Mutating a minibinder against archaeal TATA-box-binding protein

The target was the TATA-box-binding protein from Archaea.

Target sequence: MLATNKARIFPKIVIQNVVASARVKQEIDLHSIVRAFPDVEYRPEVFPGLAFRLKKPKSCVLIFNNGKMVCTGAKSEEESFRVVERVINLLRDAKIISTGEFEFEIQNIVASIDLGDVSIDIERLVYEIGRGIMYEPEQFPGAIYRMDDPKVVFLIFSSGKLVCAGAKKEEEIYRAVDRLVLTLKEIGVL

Starting binder sequence: MLRVETYRLKNPEGDPNKSFWLVIVSDEDGKVVSSMVLVITKDNDVIKIEPLTEHELKEEKKYIEN

Modelled complex:
């Protein structure tokens, strides 16, 4: 086993999506949004939320009549906040809401990780980790590894590609990747 | 501990070198915290990750293979 020759791993981490929730403390008349912003998507017979899409950055804010909002498509925590803030300001400027104040919380961050030109022996990884990892290649081609701290899930593929989901801070992704890479090296699969 | 469900999706492109997978991650209370479609090659390379909104998840579930 020659994994030690690959001890210098430089993971390429890309934030793929940030999901955030927000709330204004008032009810929102969604029909007023449709009138002021005719490009929004609102089909209450199918889904109670109104979709307010932005092109730059490419993102979507789902708006509910109870003042709750969900932002998806942002590529950073800061971008997610700015998108929500912009939508709230647009609604306030159109006099659909009366406040610019809002509660904001990051709910989930999804990232992809490329460990480079490596091959991961998934069967050995599962054997060595034991608990908290599952690999049934007839059911899913990657290993599913549940990490407790940070509380995230990794999808681990033999190609050296990873997916990390469930983080609530960008820092948690970097910490989780560092911890995982250390574990992979200690086991000898890197 | 987060929970993970995976489902194979019907292949909309018909390319035999690609498989499409719905991945749903939930918290301990069963609330969905993340969902995505992965496109994976026969060599187990992940070539596309499409995170889903709650509405898109509902629509993608219609394409799960039996």
């Amino acid at each position: 086993m020659l994994a030690t020759n690959k001890a210098r791993i430089f993971p390429k981490i890309v934030i793929q999506n940030v999901v955030a929730s927000a709330r204004v403390k008032q009810e929102i008349d969604l029909h007023s949004i449709v009138r002021a912003f005719p490009d929004v998507e609102y089909r209450p017979e199918v889904f109670p939320g109104l979709a307010f899409r932005l092109k730059k950055p490419k993102s979507c804010v789902l708006i509910f009549n109870n003042g709750k909002m969900v932002c998806t498509g942002a590529k950073s925590e800061e971008e997610s906040f700015r998108v929500v803030e912009r939508v709230i300001n647009l609604l306030r400027d159109a006099k659909i809401i009366s406040t610019g104040e809002f509660e904001f919380e990051i709910q989930n961050i999804v990232a992809s990780i490329d460990l480079g030109d490596v091959s991961i022996d998934i069967e050995r990884l599962v054997y060595e980790i034991g608990r908290g990892i599952m690999y049934e290649p007839e059911q899913f081609p990657g290993a599913i590894y549940r990490m407790d701290d940070p509380k995230v899930v990794f999808l681990i593929f033999s190609s050296g590609k990873l997916v990390c989901a469930g983080a609530k801070k960008e820092e948690e992704i970097y910490r989780a990747v560092d911890r995982l890479v250390l574990t992979l090296k200690e086991i000898g699969v890197l | 501990m987060l929970r993970v469900e995976t489902y194979r999706l019907k292949n909309p492109e018909g390319d035999p070198n690609k498989s499409f997978w719905l991945v749903i991650v939930s918290d301990e209370d069963g609330k969905v915290v993340s969902s995505m479609v992965l496109v994976i090659t026969k060599d187990n390379d992940v070539i596309k990750i499409e995170p889903l909104t709650e509405h898109e998840l509902k629509e993608e579930k219609k394409y799960i293979e039996n």

All structures and binding outcomes came from computed models of the complex, not from measurements.

The first variant, W21F/V46F, was expected to leave the complex about as strong as before. The binder's Phe21 kept tryptophan's contacts with target Phe140 and Pro141 but lost Gln139. Its Phe46 reached beyond valine's partners, target Phe157 and Lys161, to Ser112, Leu162 and Val163. The wider contact brought no net benefit, and the starting design remained the parent.

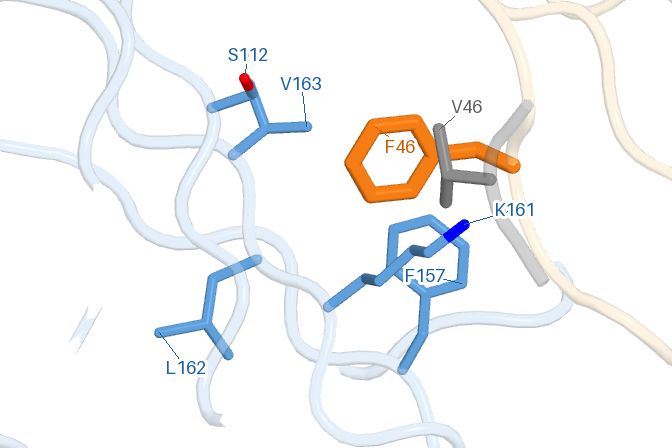
V46F beside target Ser112, Phe157, Lys161, Leu162 and Val163, with the old side chain gray, the new one orange and target residues blue. Only one of the repeated predictions is pictured each time, with dashes for its possible hydrogen bonds; the text follows the consensus of the predictions, so the two can differ.

Variant V23A/I40A, modelled against the target, showed little change in affinity. Binder Val23 had rested on target Phe140 and Leu155, and Ile40 on Phe140, Pro141 and Phe157, whereas the alanines only grazed that surface. The contacts did not explain why losing this packing was tolerated. The parent was kept.

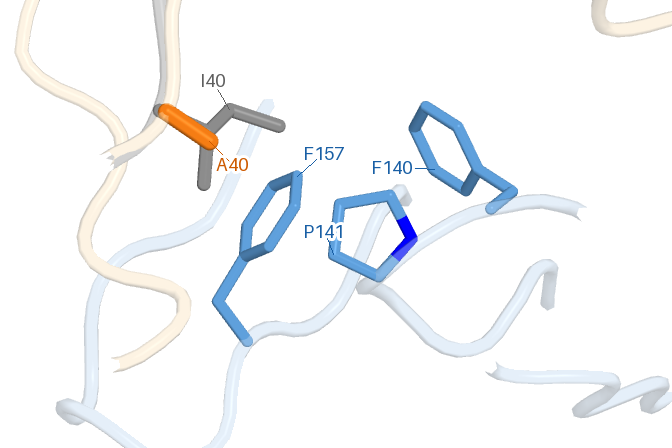
I40A beside target Phe140, Pro141 and Phe157.

Predicted affinity following L2F/K48V turned out higher. The binder's Phe2 retained leucine's contacts with target Lys151, Val152 and Val153, reached Gly166 and added a backbone hydrogen bond to Arg146. Neither residue at binder position 48 made steady contact, so the larger ring's fuller coverage was the likelier cause, though it was not tested alone. This variant became the parent.

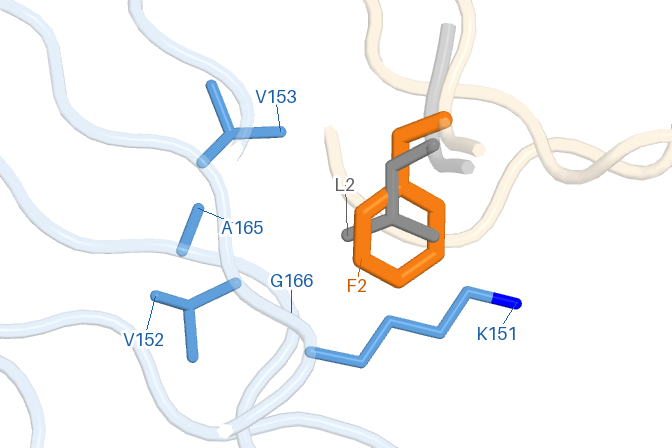
L2F beside target Lys151, Val152, Val153, Ala165 and Gly166.

V33A/P51I was expected to weaken the complex greatly. In the parent, binder Val33 lay against target Asn108 and formed a backbone hydrogen bond with it, while Pro51 rested on target Asn17. The variant could not be placed reliably on the target and was dropped. Losing proline's rigidity may have loosened a loop, but either mutation could have been responsible.

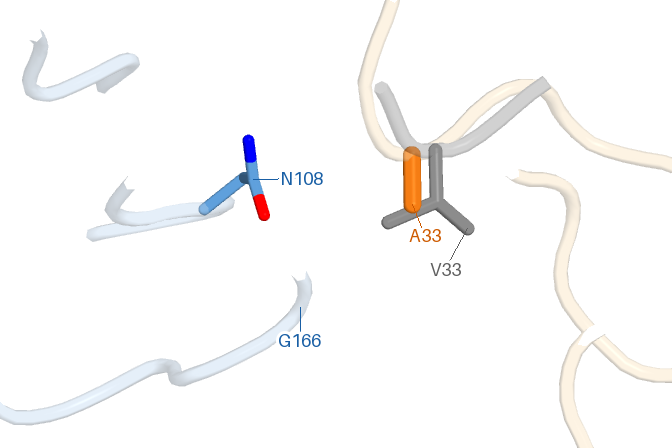
V33A beside target Asn108 and Gly166.

Variant V4Y/P51H showed a large loss in computed affinity. It replaced binder Val4, which had touched target Ile144 and Val153, along with the proline beside target Asn17. Again no trustworthy binding arrangement emerged, and the parent stayed. The shared loss of Pro51 suggested that this residue mattered, although a bulky tyrosine might also have crowded the interface.

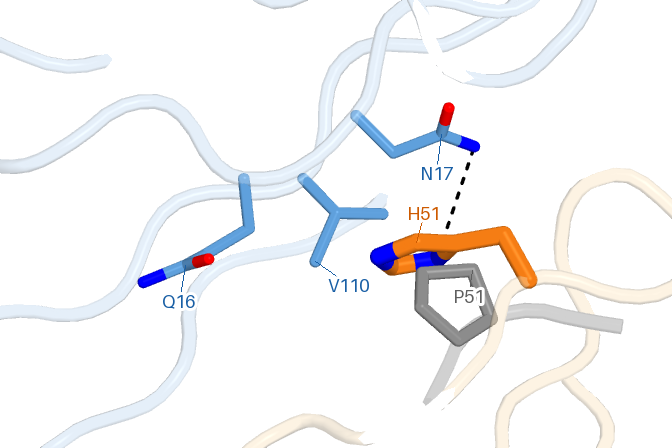
P51H beside target Gln16, Asn17 and Val110.

Predicted affinity after E28D/L38M was lower. The binder's shorter Asp28 lost glutamate's salt bridge to target Lys151, and Met38 lay against target Leu155 and Phe157 instead of leucine's partner, Phe140. Either the broken charge pair or the shifted packing could have contributed, and neither mutation was kept.

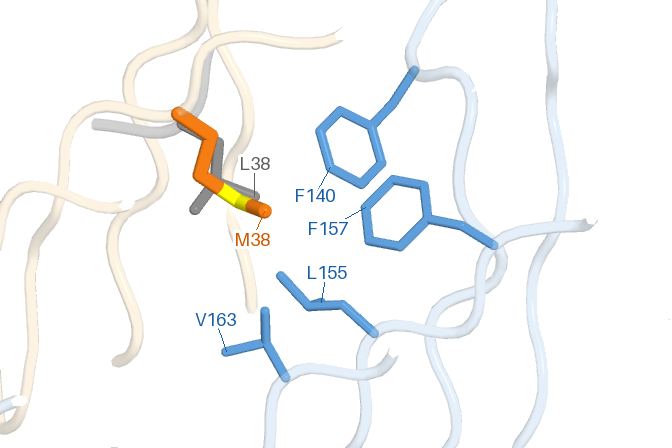
L38M beside target Phe140, Leu155, Phe157 and Val163.

F2Q/V23A was expected to weaken the complex. Binder Gln2 still touched target Lys151 and Val153 but lost Val152, Gly166 and the bond to Arg146, while Ala23 again gave up valine's packing. Since V23A had been tolerated in an earlier pair, putting a polar amide on this largely nonpolar patch seemed the main cost. The parent was retained.

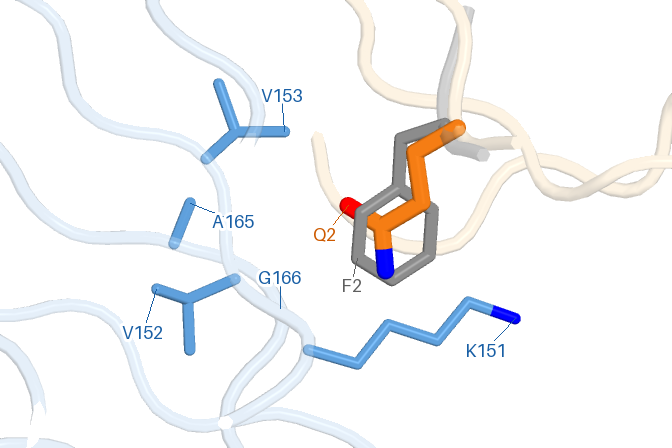
F2Q beside target Lys151, Val152, Val153, Ala165 and Gly166.

Variant V4A/E28L showed essentially no change in modelled affinity. Binder Ala4 kept target Ile144 but lost Val153, and Leu28 had no steady partner. The salt bridge to target Lys151 therefore looked dispensable, which made L38M the stronger suspect in E28D/L38M. Neither mutation was carried forward.

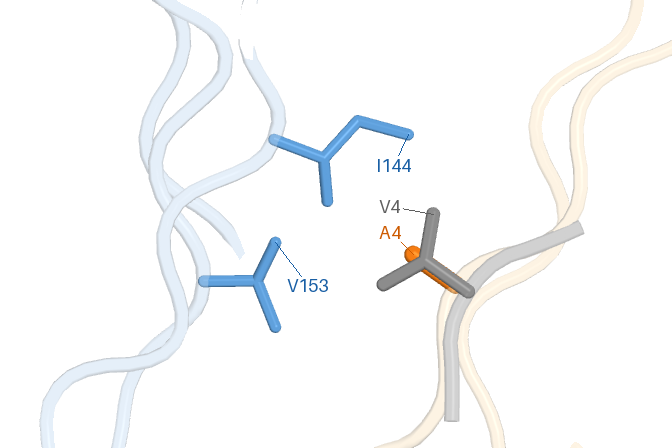
V4A beside target Ile144 and Val153.

Predicted affinity following E28K/S34T was about the same. Binder Thr34 preserved serine's hydrogen bond to target Asn108 and, with its extra methyl group, also touched Val110. Reversing the charge at binder position 28 removed the salt bridge, again without an evident net cost. The parent stayed.

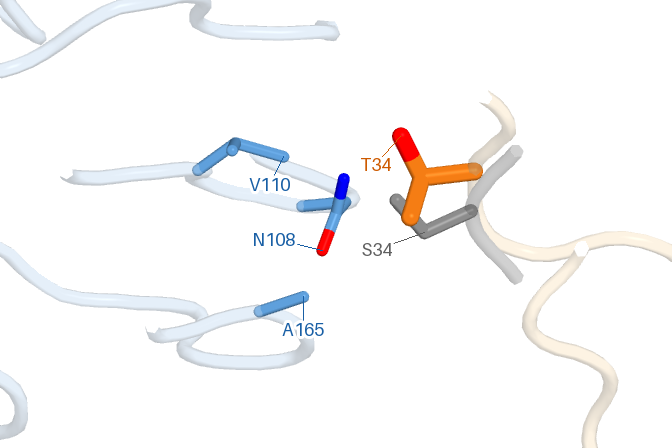
S34T beside target Asn108, Val110 and Ala165.

E28Y/I49L was expected to give a weaker complex. Neither new side chain held a steady contact, so the binder lost both the bridge to target Lys151 and the packing of Ile49 against target Ser112 and Val163. Given the tolerance at position 28, isoleucine's branching near the backbone probably suited this strand better than leucine's shape. The variant was set aside.

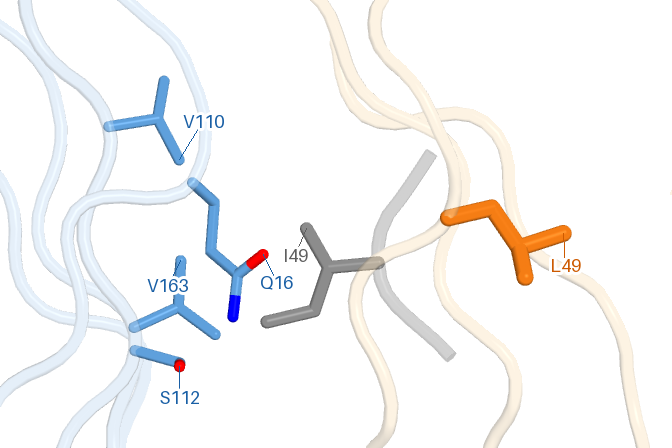
I49L beside target Gln16, Val110, Ser112 and Val163.

Variant H55Y/E56D showed a large gain in predicted affinity. In the binder's helix, His55 had only brushed target Val46, and Glu56 had lacked a steady partner. Tyr55 now lay against target Glu41, Phe47, Ala51 and Leu62, while Asp56 formed a salt bridge with target Arg53. Binder Glu50 also paired with target Lys58. The larger ring plausibly filled a mostly hydrophobic patch while the shorter acid positioned its charge better, but their contributions were not separated. Both mutations entered the parent.

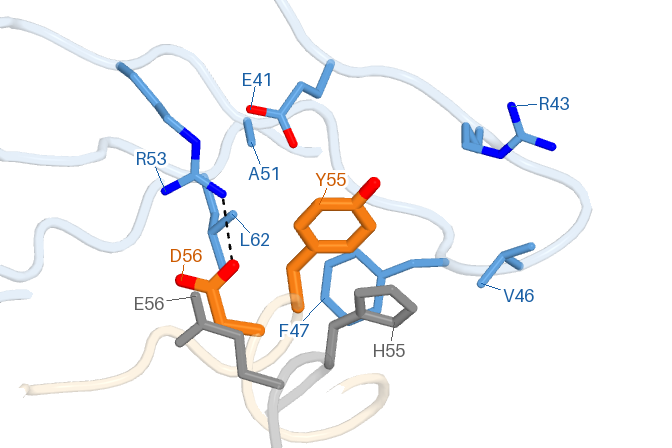
H55Y/E56D beside target Glu41, Arg43, Val46, Phe47, Ala51, Arg53 and Leu62.

Computed affinity after N44G/T53S turned out far lower. Binder Asn44 had touched target Phe157 and hydrogen-bonded to Ser158 and the backbone of Pro141; glycine kept only a backbone bond to Ser159. Binder Thr53 had nestled against target Cys60, Leu62 and Thr72, where serine made only glancing contact. Both trims plausibly removed loop anchors, and the parent was kept.

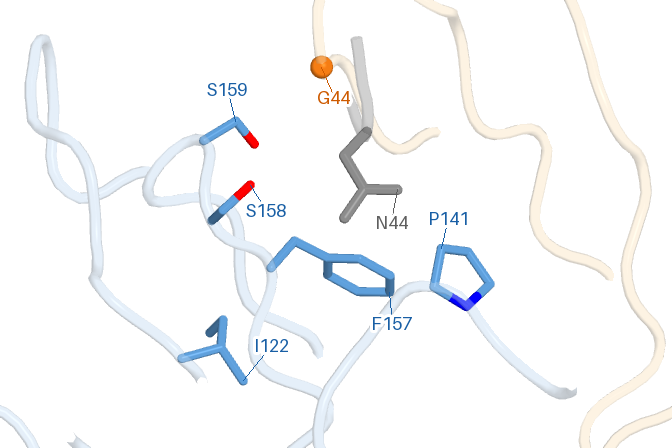
N44G beside target Ile122, Pro141, Phe157, Ser158 and Ser159.

F2L/Y55H, which restored two starting residues, was expected to weaken the complex sharply. Binder Leu2 lost target Gly166 and the bond to Arg146, and His55 retained only Phe47 among tyrosine's partners. Because binder Val48 and Asp56 were still present, the result supported the value of Phe2 and Tyr55 taken together. Both stayed in the parent.

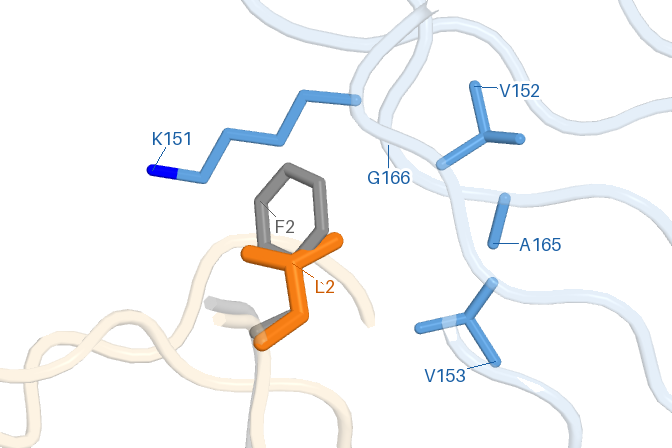
F2L beside target Lys151, Val152, Val153, Ala165 and Gly166.

Variant W21M/K58I showed a gain in modelled affinity. Binder Met21 kept target Phe140 while giving up Gln139 and Pro141. In the binder's helix, Ile58 traded lysine's hydrogen bond to the backbone of target Val46 for packing against that valine and Phe47. This nonpolar match may have driven the gain, although methionine could also have helped. The variant became the parent.

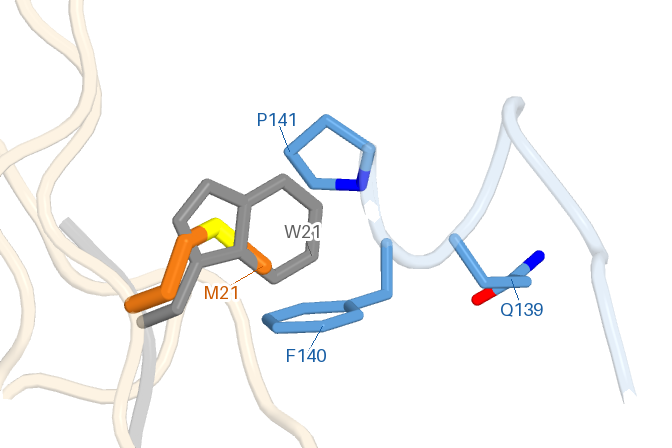
W21M beside target Gln139, Phe140 and Pro141.

Predicted affinity following T6W/V46K was far lower. Binder Thr6 had rested on target Phe140, and binder Val46 on target Phe157. With no reliable placement of the variant, its contacts could not be read. Tryptophan may have been too bulky, or lysine poorly suited to a hydrophobic site near target Lys161. The parent was retained.

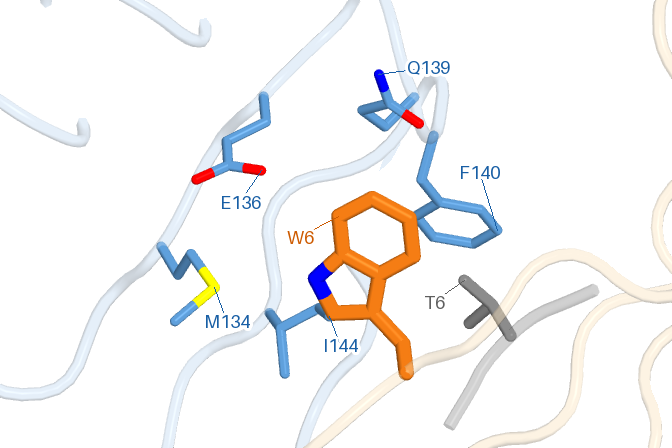
T6W beside target Met134, Glu136, Gln139, Phe140 and Ile144.

E54K/I58L was expected to weaken the complex greatly. Binder Lys54 touched target Phe47 as glutamate had, while Leu58 kept Phe47 but lost target Val46. Farther away, binder Asn44 lost its hold on target Pro141 and Phe157. Charge reversal or altered branching may have shifted the binder, but the modest local changes did not fully explain so large a loss. The variant was dropped.

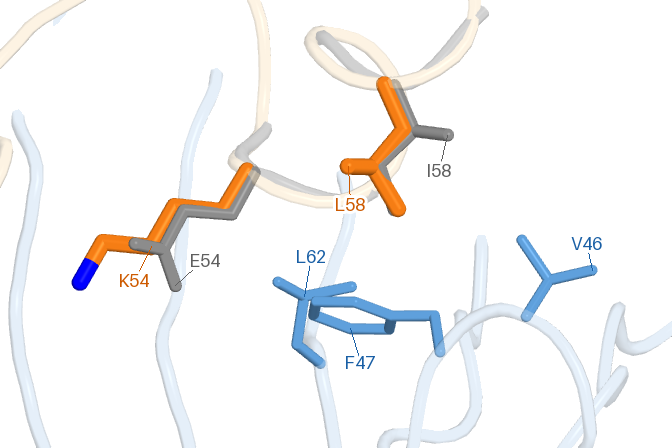
E54K/I58L beside target Val46, Phe47 and Leu62.

The best design overall carried L2F/W21M/K48V/H55Y/E56D/K58I. Its interface was modelled with confidence, and it was predicted to bind far better than the starting design.

Final binder sequence: MFRVETYRLKNPEGDPNKSFMLVIVSDEDGKVVSSMVLVITKDNDVIVIEPLTEYDLIEEKKYIEN

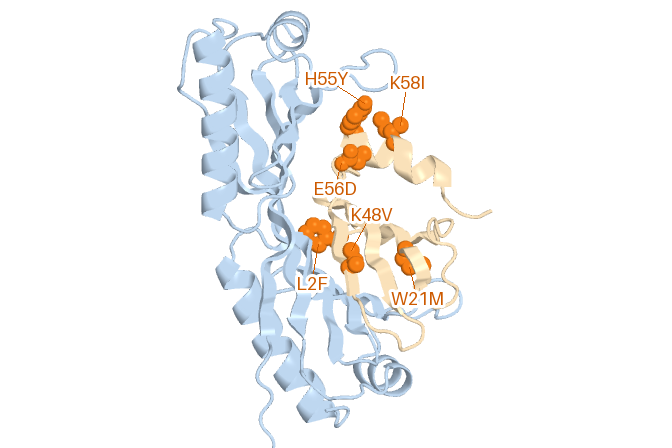
The whole final complex, with the target pale blue, the binder pale orange and side chains that differ from the start as orange spheres.

The predictions favored a binder with aromatic anchors in separate regions: Phe2 against target Lys151 through Val153 and Gly166, and Tyr55 against target Glu41, Phe47 and Ala51. Near the tyrosine, they favored a short acid at binder position 56, facing target Arg53, and isoleucine at 58, against target Val46 and Phe47. The best design also retained the hydrogen-bonding amide of Asn44, the branched Ile49 and Thr53, the rigid Pro51, and Leu38 against target Phe140. Because mutations came in pairs, each preference remained an inference.

Binder positions 21, 28 and 34 appeared more forgiving, as did alanine at 4, 23 and 40. The predictions disfavored variants that removed the aromatic anchors, trimmed positions 44 and 53, replaced Pro51, put large rings at 4 or 6, or introduced lysine at 46 or 54. Even exchanging isoleucine for leucine at 49 or 58 accompanied predicted losses, suggesting that this target called for a particular side-chain shape as well as hydrophobicity.